Biochemist: The target is a DUF3857 domain-containing protein from Bacteroidota: MLKLILILLFGFPGLRTLAQSPDCAKFREGKFRIADTQAGVVTIAERKGMYQTESSEALKAVVRFRVTWQDNCSFTLRLDKVIRNENKIDFPANLEIRVKIIETKDNGYIQEVSSTLAPNTYRVEATRVN

The starting minibinder is: SEEALKKFLEKFFEILKNNPPKKDPKDIKEKRGAFFALAQQYGVGPGSPSNYLSFEELDRIFEEEIEKALQ

Structural biologist: All structures and changes in binding discussed here are computed predictions rather than measurements.

Biochemist: What does N to W at binder position 19 do?

Structural biologist: Predicted affinity falls sharply. N19 sits in a loop with no lasting target contact, yet the tryptophan variant cannot be placed reliably. The contacts don't explain why.

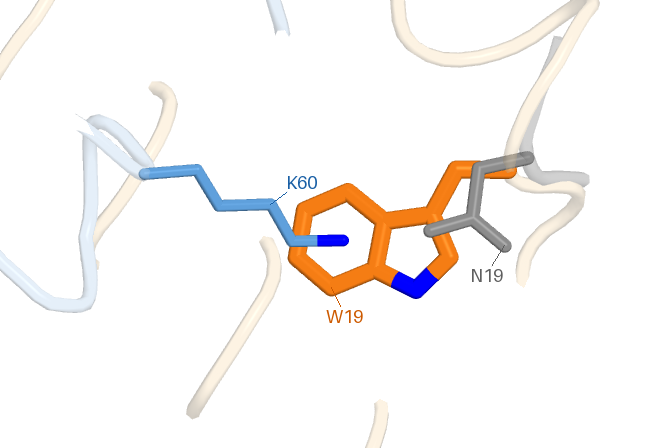
N to W at position 19, overlaid on the earlier pose, with the old side chain gray, the new one orange and target K60 blue. The close-ups each come from a single predicted structure, whose polar contacts are dashed; the description keeps to bonds found in a majority of the models.

Biochemist: And G to E at position 33?

Structural biologist: That is predicted to bind far more weakly. In helix 2, G33 grazes target A39, G40, V41 and A58. Glutamate leaves no credible complex, perhaps because this close approach has no room for a charged side chain.

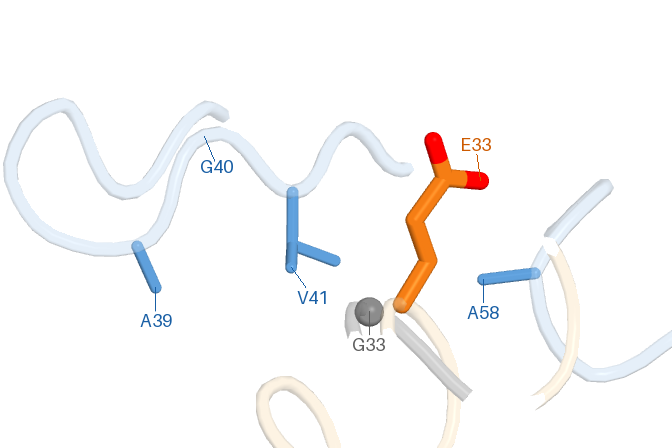
G to E at position 33, with target A39, G40, V41 and A58.

Biochemist: What about I to V at position 15?

Structural biologist: It is expected to reduce affinity greatly. I15, in helix 1, rests against target N87, and with valine the binding arrangement becomes uncertain. The shorter side chain may not reach as well.

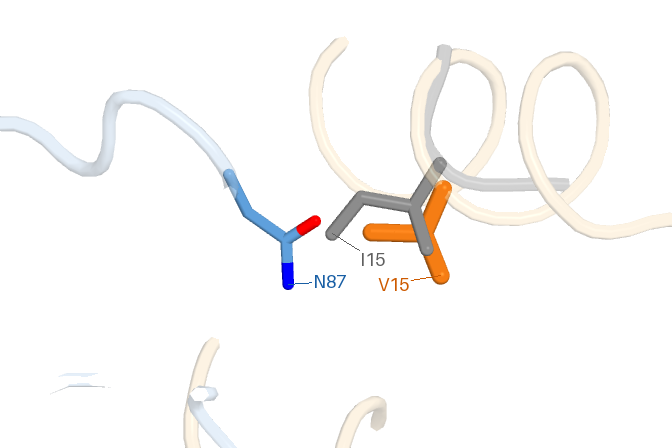
I to V at position 15, overlaid on the earlier pose, with target N87.

Biochemist: How does F to E at position 36 fare?

Structural biologist: It is predicted to bind much worse. F36, in helix 2, covers target A39, whereas glutamate yields no dependable placement. A carboxylate probably suits that nonpolar contact poorly.

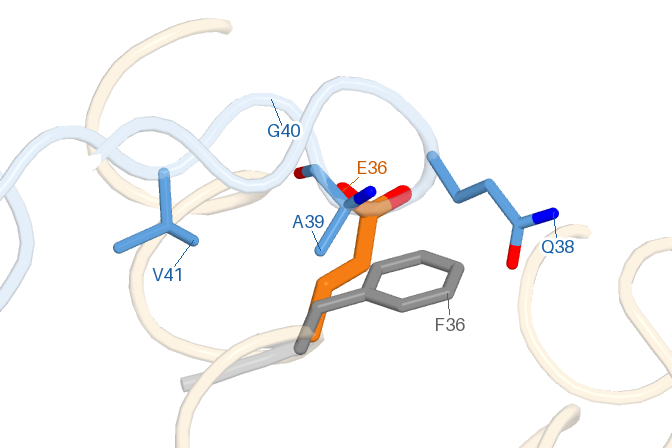
F to E at position 36, with target Q38, A39, G40 and V41.

Biochemist: And F to E at position 55?

Structural biologist: Predicted affinity falls steeply, so the starting design remains the running best. From helix 3, F55 leans on target Q38 and A39. The variant has no convincing docked structure, suggesting that this patch also wants nonpolar cover.

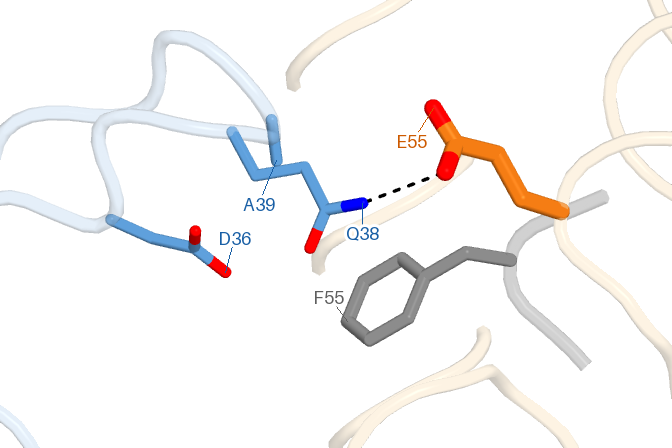
F to E at position 55, with target D36, Q38 and A39.

Biochemist: What comes of G to Y at position 45?

Structural biologist: It is predicted to bind more tightly and becomes the running best. The loop glycine has no steady partner, while tyrosine hydrogen-bonds to target D36 and lies against D36 and A39. Binder P46 also gains contact with target Y122. A ring tipped with a hydroxyl seems to suit this partly polar surface.

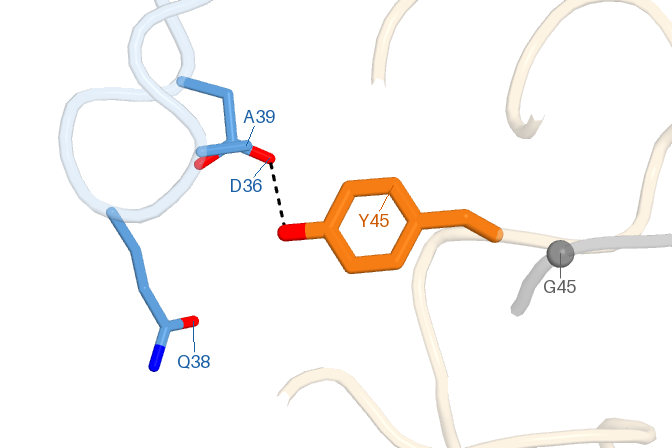
G to Y at position 45, with target D36, Q38 and A39.

Biochemist: On that background, what does A to L at position 37 do?

Structural biologist: It is predicted to diminish binding severely. A37, in helix 2, nestles against target V41 and L59. With leucine, no reliable complex emerges, probably because the space fits little more than a methyl group.

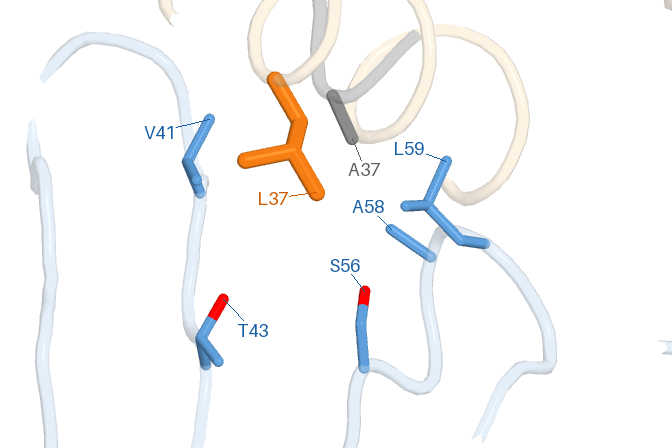
A to L at position 37, with target V41, T43, S56, A58 and L59.

Biochemist: And A to M at position 37?

Structural biologist: This too is predicted to bind far worse. Alanine's fit against target V41 and L59 gives way to an uncertain placement. Methionine is more flexible than leucine but apparently still too large.

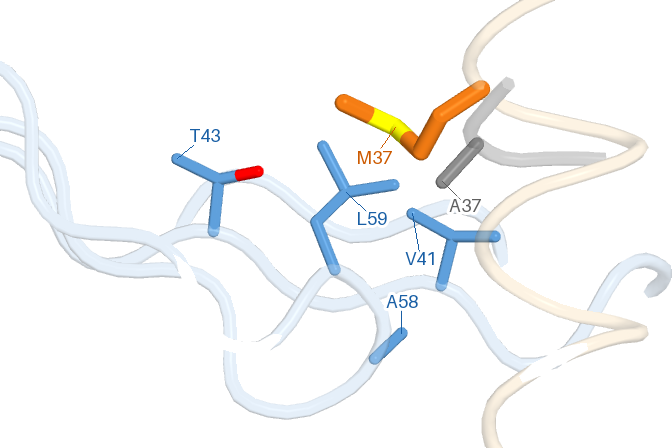
A to M at position 37, with target V41, T43, A58 and L59.

Biochemist: What happens with Y to I at position 42?

Structural biologist: Predicted affinity falls. In the running best, Y42 of helix 2 only brushes target D90; isoleucine instead skims target L117 and A118, and the binder shifts. Binder K7 gains a hydrogen bond to the target backbone at L117, and binder K11 moves its bond from the backbone of target K88 to that of D90. Binder I15 replaces L38 against target I89. The rearrangement seems to cost more than it returns.

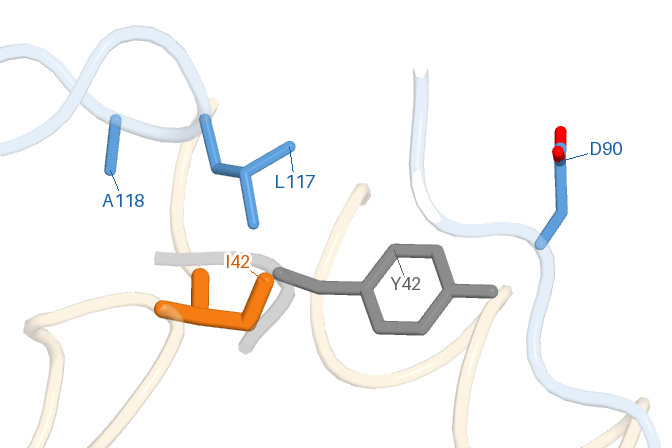
Y to I at position 42, with target D90, L117 and A118.

Biochemist: How about Y to K at position 45?

Structural biologist: That is expected to reduce affinity sharply. Tyrosine engages target D36 and A39, but the lysine variant has no trustworthy placement. Although lysine could pair with aspartate, charge apparently cannot replace the ring and hydroxyl.

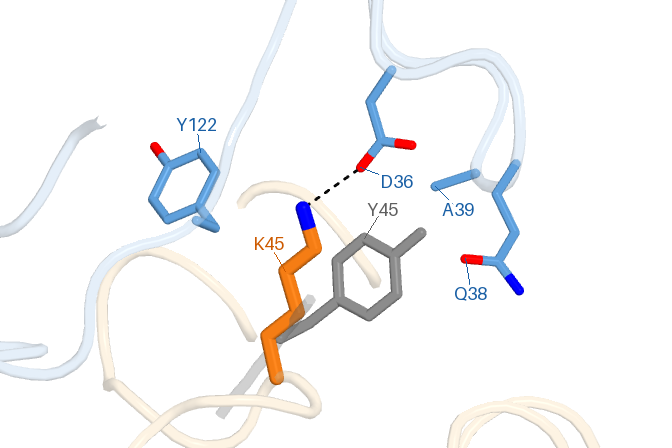
Y to K at position 45, with target D36, Q38, A39 and Y122.

Biochemist: What does the round with A to L at position 34 show?

Structural biologist: Predicted affinity rises, and L34 joins Y45 in the running best. Alanine, in helix 2, scarcely reaches target A58 and L59. Leucine settles against L59, plausibly burying more hydrophobic surface.

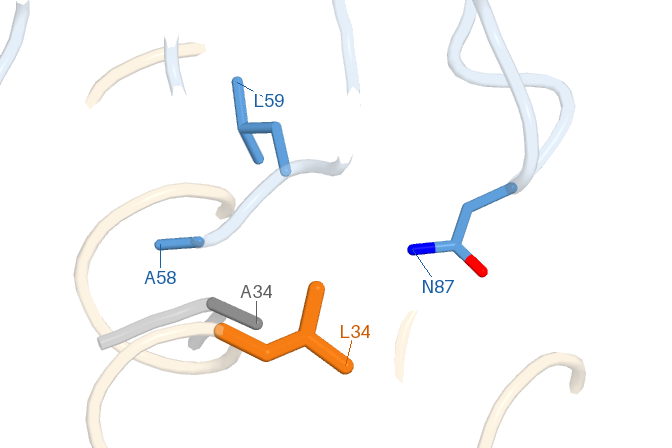
A to L at position 34, with target A58, L59 and N87.

Biochemist: And F to L at position 36?

Structural biologist: It is predicted to bind much more weakly. Leucine keeps the contact with target A39, but binder P46 loses target Y122. Since glutamate also fares badly here, the aromatic ring's size and shape may matter beyond simple hydrophobicity.

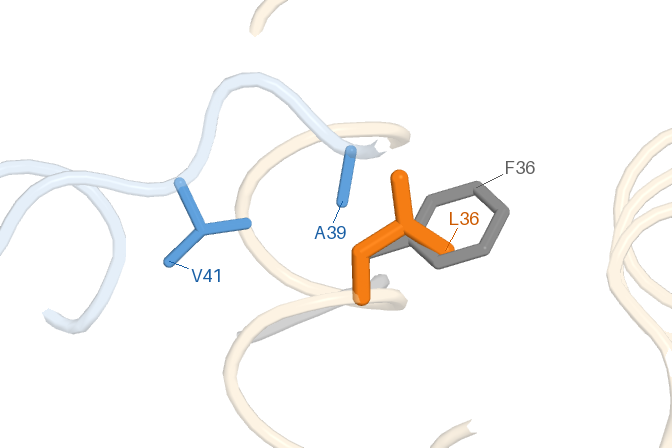
F to L at position 36, with target A39 and V41.

Biochemist: What about L to Q at position 34?

Structural biologist: This mutation is predicted to diminish binding, so leucine stays. Glutamine trades packing against target L59 for glancing contacts with A58, L59, K60 and N87. Together with alanine, it suggests that this position needs both reach and nonpolar character.

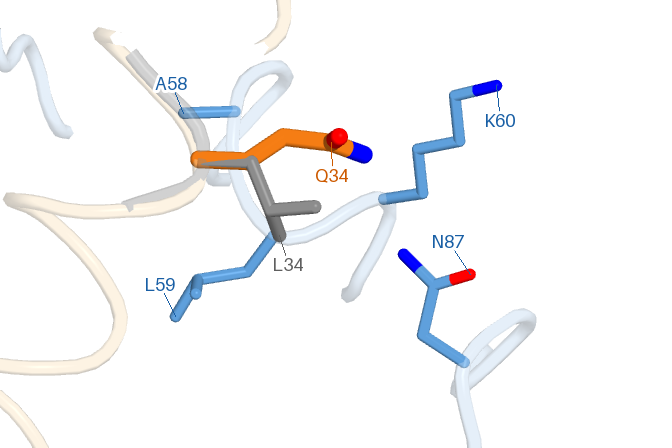
L to Q at position 34, with target A58, L59, K60 and N87.

Biochemist: How does F to N at position 55 compare?

Structural biologist: It is predicted to bind worse. Asparagine hardly meets target Q38 and A39, which phenylalanine covers, and binder P46 parts from target Y122. Like glutamate, this smaller, polar residue seems a poor substitute for a broad ring.

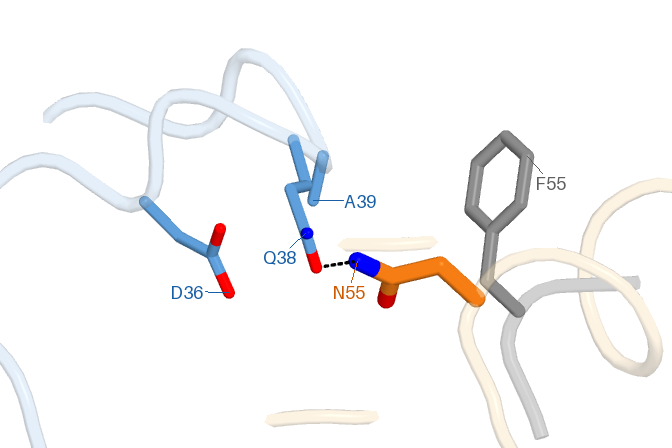
F to N at position 55, with target D36, Q38 and A39.

Biochemist: And Q to Y at position 41?

Structural biologist: That is expected to enhance affinity, and it is carried forward. Glutamine, in helix 2, lies against target I89 and F91. Tyrosine keeps those contacts, reaches target L117 and hydrogen-bonds to the backbone of D90, as Q41 does in the starting design. Its ring probably fills this hydrophobic patch better while still allowing a polar contact.

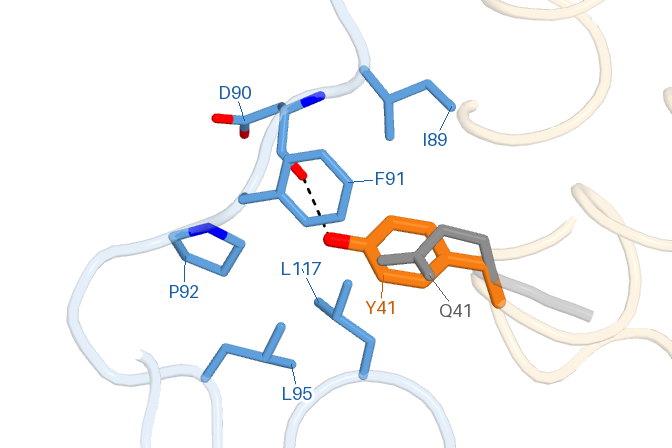
Q to Y at position 41, with target I89, D90, F91, P92, L95 and L117.

Biochemist: What does A to M at position 37 do on this running best?

Structural biologist: Predicted affinity again falls steeply. This time methionine can be placed, keeping alanine's contacts with target V41 and L59 and adding A58, but binder S48 loses its hydrogen bond to target N120. The extra bulk may disturb the fit elsewhere.

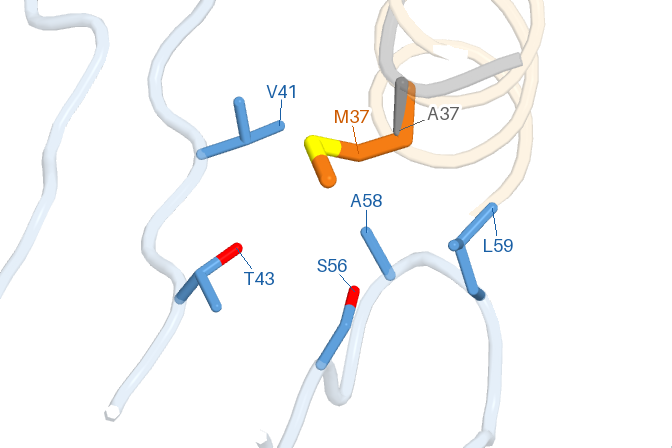
A to M at position 37, with target V41, T43, S56, A58 and L59.

Biochemist: Which design ranks highest overall?

Structural biologist: The one combining L34, Y41 and Y45, which is predicted to bind far more tightly than the start, with a confidently modelled interface: SEEALKKFLEKFFEILKNNPPKKDPKDIKEKRGLFFALAQYYGVYPGSPSNYLSFEELDRIFEEEIEKALQ

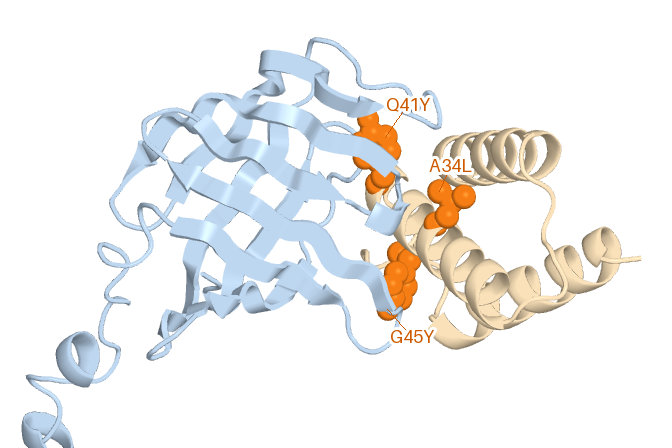
The final complex, with the target pale blue, the binder pale orange and side chains that differ from the start as orange spheres.

Biochemist: So what does this target want from a binder?

Structural biologist: The predictions favor a largely nonpolar face on helix 2: leucine at 34 against target L59, a small alanine at 37 against V41 and L59, and tyrosine at 41 against I89, F91, L117 and the D90 backbone. They also favor phenylalanines at 36 and 55 over target A39, and tyrosine at 45 bonding to target D36. In the model, binder K11, I15, L38, Q40, P46 and S48 provide further contacts.

The predictions argue against bulk at 37, glutamate at 33, glutamine at 34, and replacing the rings at 36, 42, 45 or 55. They also disfavor shortening I15 to valine and putting tryptophan at 19.